# How an antibody Fv meets a tail assembly chaperone

## The surface under the binder

The target is a tail assembly chaperone, possibly one domain of it. The binder, an antibody Fv with VH and VL chains, covered a greasy patch on its strands, flanked by loops that offered exposed backbone and several lysines and arginines. Such a surface can be met by hydrophobic, hydrogen-bonding and acidic side chains. All structures and binding effects described here were computed, not measured, and whether any of these designs really binds is unknown.

Target sequence: MTSDEDLEYTLESTTRTFTVVLHNAPATKRPYATMAMLPTRAIITECTGGRSPDVNLHGFLILNGKPTKRTTDERFGDVLNPSERMNHAPDWVRDLVADVLAKADGDE

Starting design: VH: EVKLDETGGGLVQPGRPMKLSCVASGFTLPILVANWVRQSPEKGLEWVAQIFDNGDEIETYYSDSVKGRFTISRDDSKSSVYLQMNNLRAEDMGIYYCTSDYGRFQYWGQGTLVTVSA VL: DVVMTQTPLSLPVSLGDQASISCRSSQSLVNSRYGPFFHWYLQKPGQSPKLLIYKVSNRASGVPDRFSGSGSGTDFTLKISRVEAEDLGVYFCSQIHGDTITFGGGTKLEIK

The two are predicted to dock like this:
Amino acid sequence: MTSDEDLEYTLESTTRTFTVVLHNAPATKRPYATMAMLPTRAIITECTGGRSPDVNLHGFLILNGKPTKRTTDERFGDVLNPSERMNHAPDWVRDLVADVLAKADGDE
Amino acid sequence: EVKLDETGGGLVQPGRPMKLSCVASGFTLPILVANWVRQSPEKGLEWVAQIFDNGDEIETYYSDSVKGRFTISRDDSKSSVYLQMNNLRAEDMGIYYCTSDYGRFQYWGQGTLVTVSA
Amino acid sequence: DVVMTQTPLSLPVSLGDQASISCRSSQSLVNSRYGPFFHWYLQKPGQSPKLLIYKVSNRASGVPDRFSGSGSGTDFTLKISRVEAEDLGVYFCSQIHGDTITFGGGTKLEIK
Repeated sequence: MTSDEDLEYTLESTTRTFTVVLHNAPATKRPYATMAMLPTRAIITECTGGRSPDVNLHGFLILNGKPTKRTTDERFGDVLNPSERMNHAPDWVRDLVADVLAKADGDE
Repeated sequence: EVKLDETGGGLVQPGRPMKLSCVASGFTLPILVANWVRQSPEKGLEWVAQIFDNGDEIETYYSDSVKGRFTISRDDSKSSVYLQMNNLRAEDMGIYYCTSDYGRFQYWGQGTLVTVSA
Repeated sequence: DVVMTQTPLSLPVSLGDQASISCRSSQSLVNSRYGPFFHWYLQKPGQSPKLLIYKVSNRASGVPDRFSGSGSGTDFTLKISRVEAEDLGVYFCSQIHGDTITFGGGTKLEIK
């Protein structure tokens, strides 16, 4: 009789990455002083190791009132943590992340 | 230390040319965007020209008052921006500043004086 | 193109006073999807202009919180809650739209 022995292990963490295409995101006031960025993609990374997700917004630099071909990005950490005074993620970024995670989990 | 330094101003007769230089110090990346802005007692601050690296090509823009007479250019190997001014007029007189957004700051040079006198 | 009208041309104050400077644009800056590109600059005596407030209400790095910007449409305001000696100089508004950048005529903040 051959026995099937289950491999003994402990799952330490899980990471999920979501690539989101943004069709009508508002321009951001960062990363430049007098210029802005029009976000067209968001990369959301969630790790079950105890943190709210990180977001990297990618998009086109806005100069002279219009989008250009030059790309840039802006990163926000721990965006669902309400206790972070220094977490300045815009409300729409927090809302996006919450909505994406809820839909992925089936919790609406 | 990040800074911009303008040179090349001075006295010039109407109709003659002059070339201004702006040297960027402490920039670790190529200049993304730069502007020339001039200041006179009569007109205050007046935007003159802009040069921008959009990733594919270098774009240039000019105010209507200088279009066709002035040319903005750059030389990244020297961290420099230039303003070639042709057919200078009395209304072009003033202090010329170069400005650039670098990171989260906007930098201005000390200015260089252009005097147009017959 | 766009004309930026600043009032007053000169604003005499005592140190500690509140100051208010207005700028009116000949064209509306409201409803830009990318935000209004309206800025305030301060030129202190003997110095170049420096960015003070960008995109209507955002203080540039190192600018004290006694400075605030507001406005919409064609009307914009810079306020200083308690004027200090280092605030004296000429204040300029500017607008960036399309291919053009325009400046207001300036407001000199000076001691009574």

Residues are numbered sequentially along each chain. In the starting model, VH L32, V33 and F52 lay against target M35, L61 and L63, while VH D53 paired with target R70. VH D101 hydrogen-bonded to target T34. From VL, Y34 and F37 covered target I62, and K55 hydrogen-bonded to the backbone of target K29, A33 and M35. This design was the first current lead.

## Step 1: VH L32M and F105V, VL Y34M and F37Y

Together, VH L32M and F105V with VL Y34M and F37Y were predicted to weaken binding, so the current lead stayed. VH L32 (CDR-H1) had packed against target Y32, M35, L61 and R70, and VH F105 (CDR-H3) had only grazed A33. In CDR-L1, VL Y34 had covered target A27, L38, I62, K66 and P67, beside VL F37 on I62 and G65. The new model gave no reliable placement, so its contacts cannot be read. Losing the aromatic ring at VL 34 may have contributed, but four replacements were mixed.

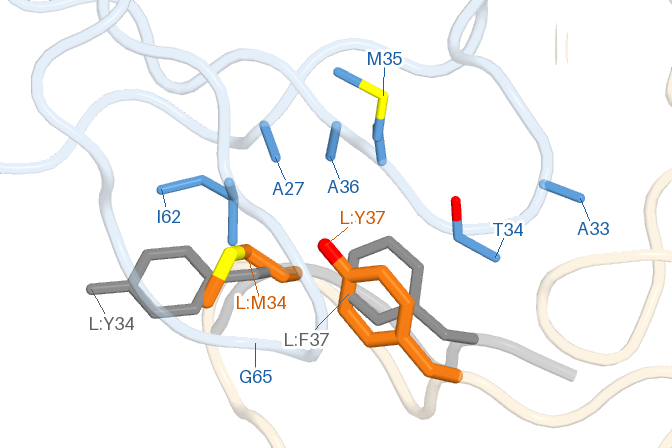
VL Y34M and F37Y near target A27, M35, A36 and I62, with old side chains gray, new ones orange and target residues blue. Only one of the repeated predictions is pictured each time, with dashes for its possible hydrogen bonds; the text goes by what most predictions agree on, which may be fewer bonds.

## Step 2: VH D53N and D56E, VL Y34S and I96E

The set of VH D53N and D56E with VL Y34S and I96E ranked far worse, and the current lead was kept. In CDR-H2, VH D53 had formed a salt bridge and a backbone hydrogen bond with target R70, while VH D56 came only marginally close to K69. VL Y34 had covered the greasy patch, and VL I96 (CDR-L3) had packed on target N64. No trustworthy pose emerged for the variant. One plausible factor is that asparagine lacks the negative charge that faced R70, though the set does not isolate it.

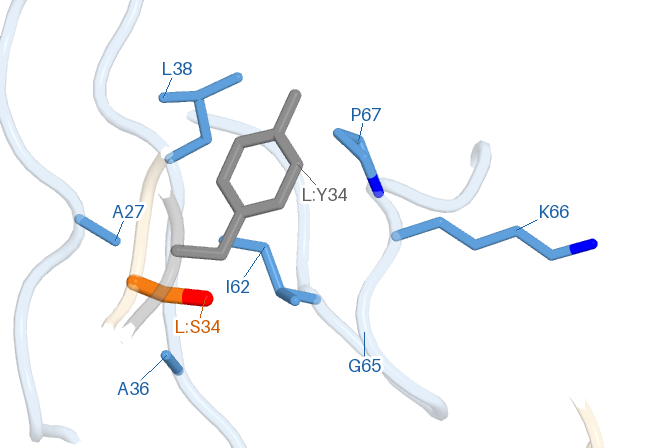
VL Y34S, laid onto the earlier design's pose, near target L38, I62, K66 and P67.

## Step 3: VL N58D and I96N

VL N58D and I96N were together predicted to strengthen binding by a large margin, and both were carried into the new current lead. At position 58 in CDR-L2, a hydrogen bond to target K29 became a salt bridge. At position 96, packing on target N64 gave way to a side-chain hydrogen bond with the backbone of T34. The likely logic is polar matching: an acid for a lysine, an amide for exposed backbone. The pair does not show how much each replacement gave.

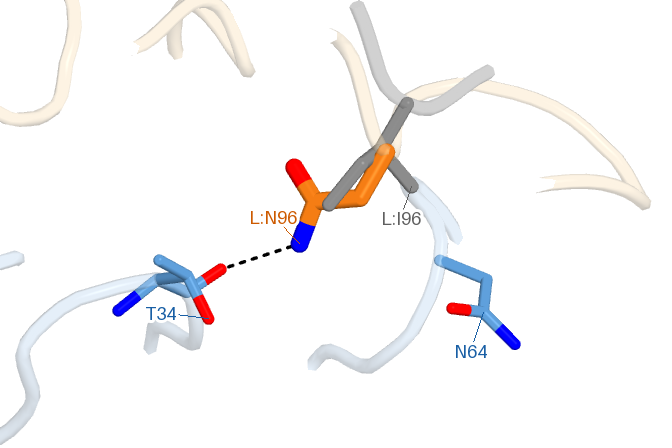
VL I96N beside target T34 and N64.

## Step 4: VH L32Y, F52L, N54T and F105V

With VH L32Y, F52L, N54T and F105V in place, binding was predicted to be about unchanged, and the current lead was retained. VH Y32 kept its packing on target R70 but lost L61. VH L52 still covered target L63 and T68, though it gave up L61 and R70. VH T54 packed on K69, and VH V105 grazed A33 much as phenylalanine had. Leucine probably served at VH 52 because it is still sizeable and hydrophobic. Even so, a neutral group can hide effects that cancel.

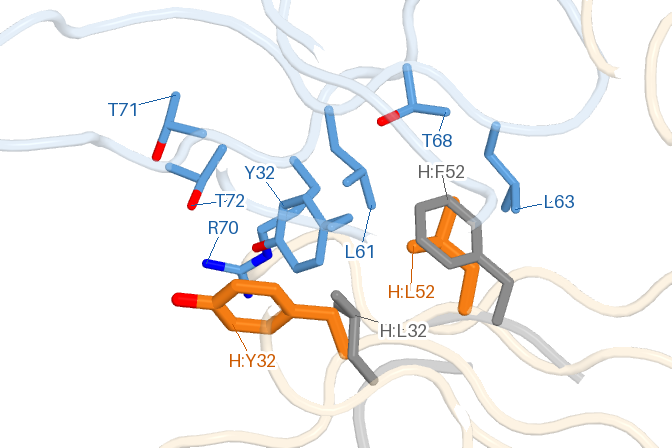
VH F52L and L32Y near target Y32, L61, L63, T68 and R70.

## Step 5: VH F52V and D53S, VL R33S and F37L

VH F52V and D53S, combined with VL R33S and F37L, were predicted to be strongly deleterious; the current lead did not change. Before the change, VH F52 had covered target L61, L63, T68 and R70, and VH D53 had paired with R70. VL R33 (CDR-L1) had hydrogen-bonded to the backbone of A25 and A27 and packed on L38, with VL F37 against I62 and G65. The variant had no dependable pose. As in step 2, an uncharged side chain at VH 53 could not pair with R70, which may be part of the cause.

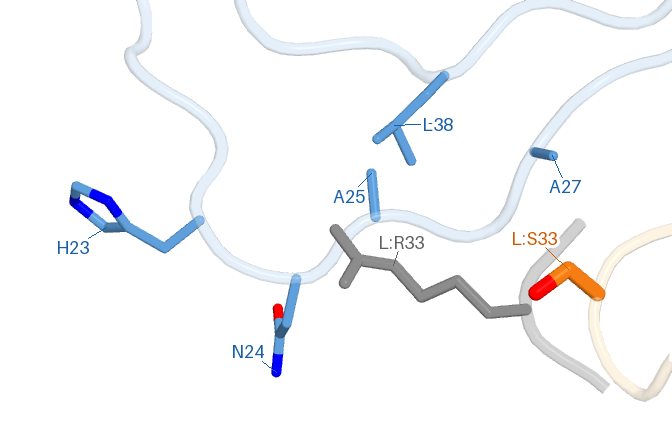
VL R33S near target N24, A25, A27 and L38.

## Step 6: VH L32I, VL R33N, Y54L and D58K

The combination of VH L32I with VL R33N, Y54L and D58K was predicted to be neutral overall, leaving the current lead in place. VH I32 held on to target R70 but not L61, and VL L54, a framework position beside CDR-L2, still packed on A33. VL N33 lost its steady contacts, as did VL K58, whose positive charge could no longer pair with target K29. New contacts elsewhere, including a salt bridge between VH D56 and target K69, may have compensated. The VL D58 salt bridge therefore was not shown to be indispensable.

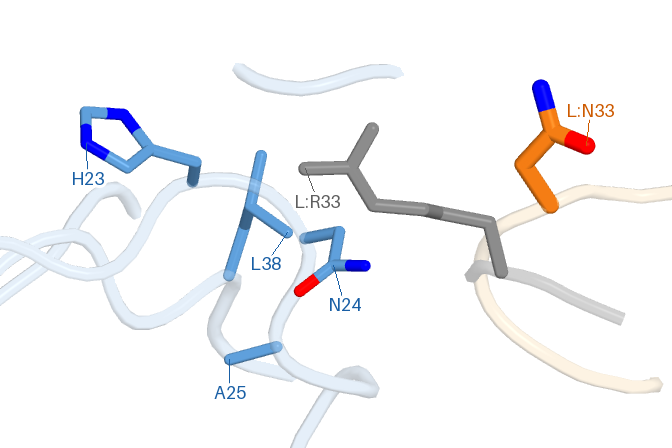
VL R33N near target H23, N24, A25 and L38.

## Step 7: VL H97G

VL H97G ranked better and became part of the current lead. This CDR-L3 residue only skimmed target N64 and G65, both as histidine and as glycine. Elsewhere, VH Q106 gained a hydrogen bond to target T34 and VL L51 packed on the same residue. The direct contacts do not explain the gain, although it belongs to this replacement alone.

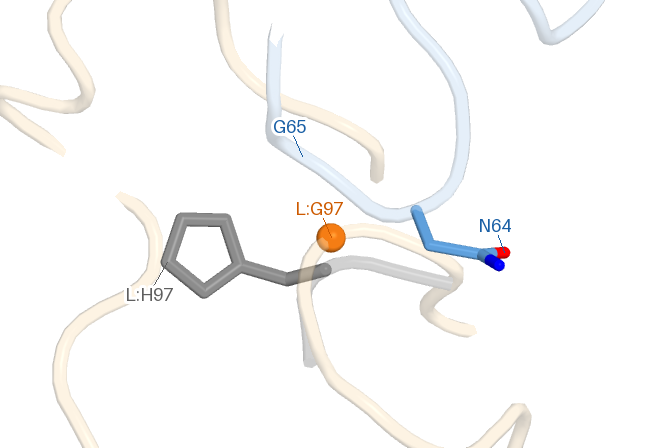
VL H97G beside target N64 and G65.

## Step 8: VH N54H

VH N54H, made alone, was predicted to weaken binding severely, so the current lead kept its asparagine. That CDR-H2 residue had packed on target K69, and with histidine the model lost any reliable placement. Histidine's larger ring may fit poorly here; the smaller threonine had been tolerated within the group in step 4.

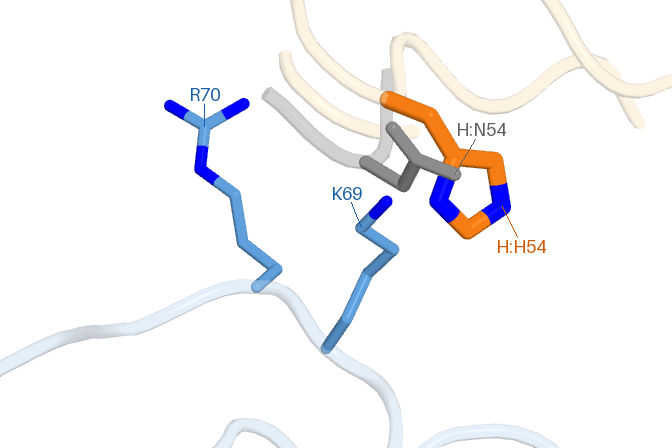
VH N54H, laid onto the earlier design's pose, near target K69 and R70.

## Step 9: VH G55R and VL Y54F

VH G55R and VL Y54F left predicted binding about level, and neither entered the current lead. VH R55 (CDR-H2) moved from grazing target R70 to packing on K69, another positive residue. Nearby, VH N54 hydrogen-bonded to the K69 backbone and VH E57 formed a salt bridge with K69, while VH Q50 lost its packing on L63. VL F54 kept the contact with A33, which suggests that tyrosine's hydroxyl mattered little there.

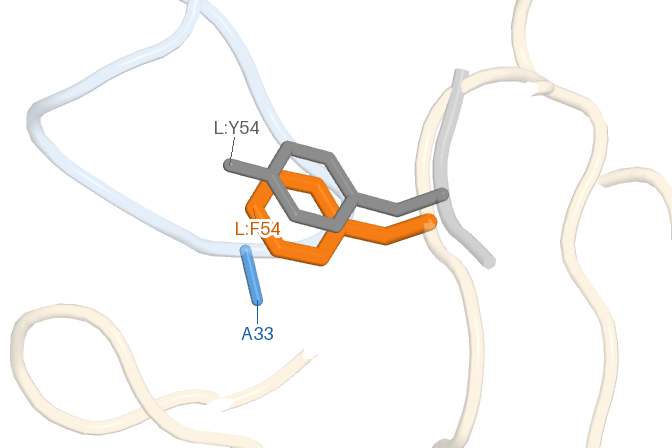
VL Y54F against target A33.

## Step 10: VH D101L, VL Y54W, K55I and N96Q

VH D101L with VL Y54W, K55I and N96Q ranked far worse, and the current lead stood. In CDR-H3, VH D101 had hydrogen-bonded to target T34 and to the backbone of T34 and M35; leucine packed on L63 instead. VL I55 lost the side-chain hydrogen bonds that lysine had made to the backbone of K29, Y32, A33 and M35. VL Q96 switched from the T34 backbone to that of N64. VL W54 gained contacts, but they did not rescue the set. Swapping polar side chains for greasy ones at VH 101 and VL 55 probably hurt, in unknown proportion.

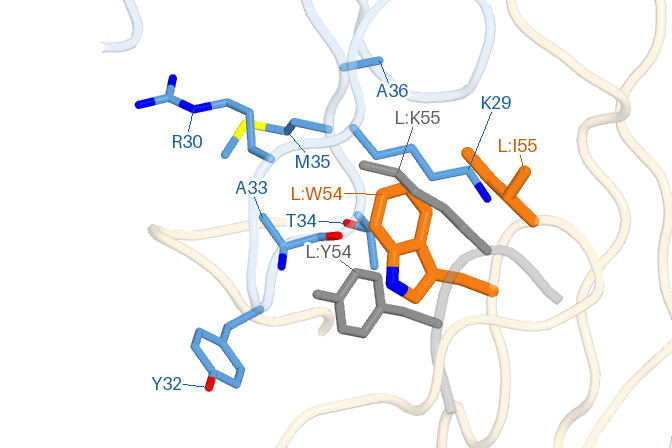
VL K55I and Y54W near target K29, Y32, A33, T34 and M35.

## Step 11: VH D101H and VL Y34H

The pair VH D101H and VL Y34H was predicted to be highly deleterious, and the current lead was unchanged. It replaced the aspartate that hydrogen-bonded around target T34 and the tyrosine packed on L38, I62, K66 and P67. No confident placement followed. Histidine is more polar than tyrosine and so may suit the greasy patch less well, but the loss cannot be assigned to either position.

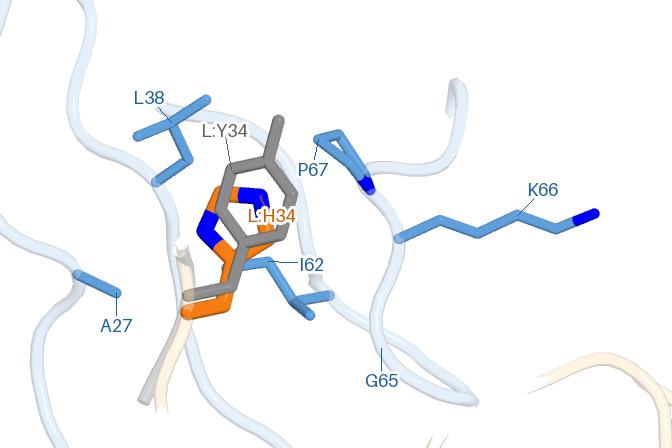
VL Y34H near target L38, I62, K66 and P67.

## Step 12: VH R104S

VH R104S was predicted to be neutral, and the current lead kept its arginine. This CDR-H3 residue had sat close to target R30, packing on it despite the like charge, with a backbone hydrogen bond to P31. Serine merely grazed P31 and A33. Relief from the charge repulsion may have offset the lost contact.

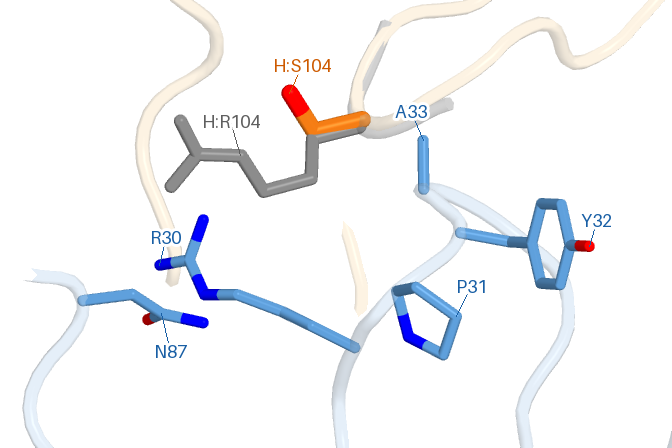
VH R104S near target R30, P31, Y32 and A33.

## Step 13: VH G103K and F105D, VL P36T and Y54Q

VH G103K and F105D with VL P36T and Y54Q were together predicted to strengthen binding, and all four joined the current lead. The contacts hardly explain why. VH K103 still skimmed target P31, Y32 and A33, VH D105 still grazed A33, and VL T36 (CDR-L1), like the proline before it, had no steady contact. VL Q54 kept its packing on A33. Some hydrogen bonds from VH D101 and Q106 were even lost, so the credit stays with the group.

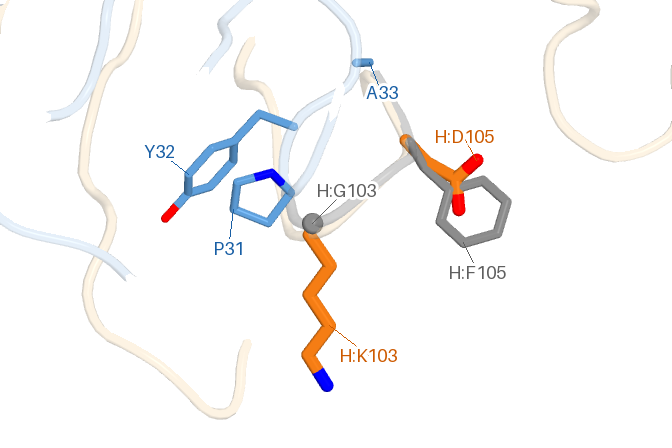
VH G103K and F105D near target P31, Y32 and A33.

## Step 14: VL N96I

VL N96I was predicted to weaken binding, so asparagine remained in the current lead. Isoleucine packed on target T34 and N64 but lost the side-chain hydrogen bond to the T34 backbone. A greasy side chain cannot replace that bond, which probably accounts for the drop. Because this replacement was made alone, it also supports asparagine's contribution in step 3.

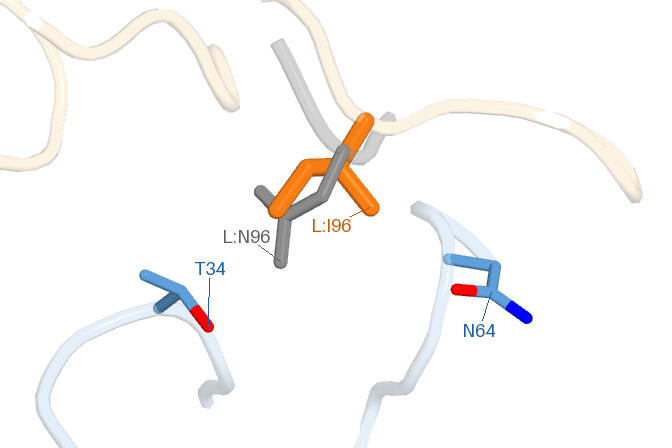
VL N96I beside target T34 and N64.

## Step 15: VH K103Y and VL Y34F

VH K103Y and VL Y34F ranked about even with the current lead, which was kept. VH Y103 skimmed target P31, Y32 and A33 just as lysine had. VL F34 preserved the packing on L38, I62 and P67, probably because it kept the aromatic ring. VH D101 and Q106 gained contacts with A33 and T34, without a clear predicted benefit.

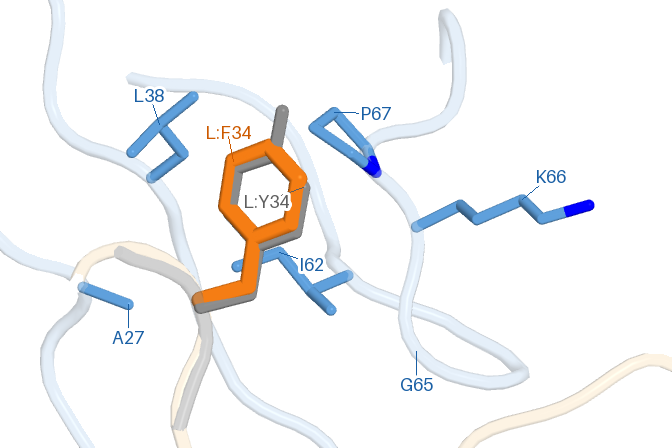
VL Y34F, from the pair with VH K103Y, near target L38, I62 and P67.

## Step 16: VL Y34F

VL Y34F on its own was predicted to make no real difference, and tyrosine stayed in the current lead. Phenylalanine again packed on target L38, I62 and P67, and VL R33 picked up packing on N24. At this position, then, the ring appeared sufficient without the hydroxyl.

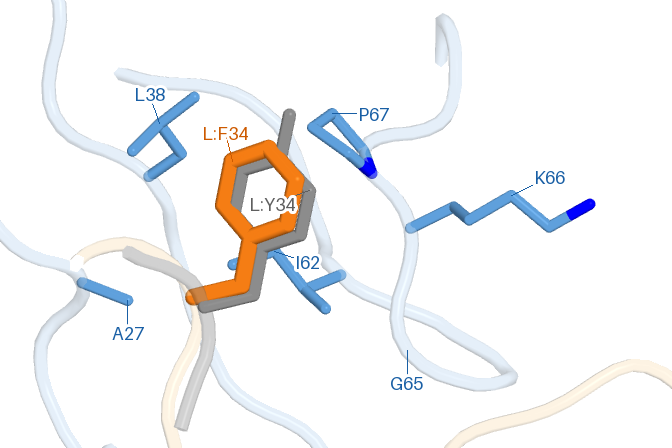
VL Y34F as a lone replacement near target L38, I62 and P67.

## The final design

The lead from step 13 was the overall best, and it was predicted to bind far better than the starting design. It combined VH G103K and F105D with VL P36T, Y54Q, N58D, I96N and H97G.

Final design: VH: EVKLDETGGGLVQPGRPMKLSCVASGFTLPILVANWVRQSPEKGLEWVAQIFDNGDEIETYYSDSVKGRFTISRDDSKSSVYLQMNNLRAEDMGIYYCTSDYKRDQYWGQGTLVTVSA VL: DVVMTQTPLSLPVSLGDQASISCRSSQSLVNSRYGTFFHWYLQKPGQSPKLLIQKVSDRASGVPDRFSGSGSGTDFTLKISRVEAEDLGVYFCSQNGGDTITFGGGTKLEIK

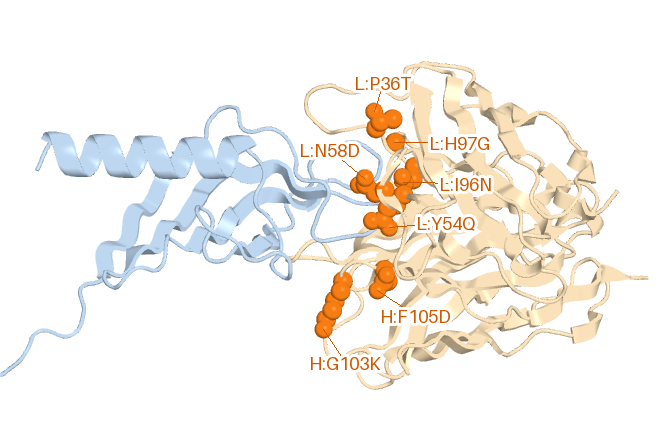
The whole final complex, with the target pale blue, the binder pale orange, and the side chains that differ from the start shown as orange spheres.

## What this target wants from a binder

The predictions favored a greasy center with polar and acidic side chains around it. For target L38, I62 and P67, VL 34 called for an aromatic ring: phenylalanine matched tyrosine, while methionine, serine and histidine appeared only in sets that lost. VL F37 is best kept, though its replacements were never tested alone. VH 52 seemed to need a sizeable hydrophobic residue, since leucine passed in a neutral set and valine fell in a losing one.

The basic residues favored acids. VH D53, facing R70, was best left alone, as both uncharged substitutes belonged to strongly losing sets. VL D58 suited K29, but lysine there was tolerated in a mixed set, so its value is less certain.

The loop backbone favored hydrogen-bonding side chains. VL N96 had the clearest support, because isoleucine alone ranked worse. VH D101 and VL K55 also looked important, though their losses came in combinations.

At VH 54, the predictions favored a small side chain and warned against histidine. VH 104 and VL 54 were more permissive, and glycine was favored at VL 97 for reasons the contacts leave open.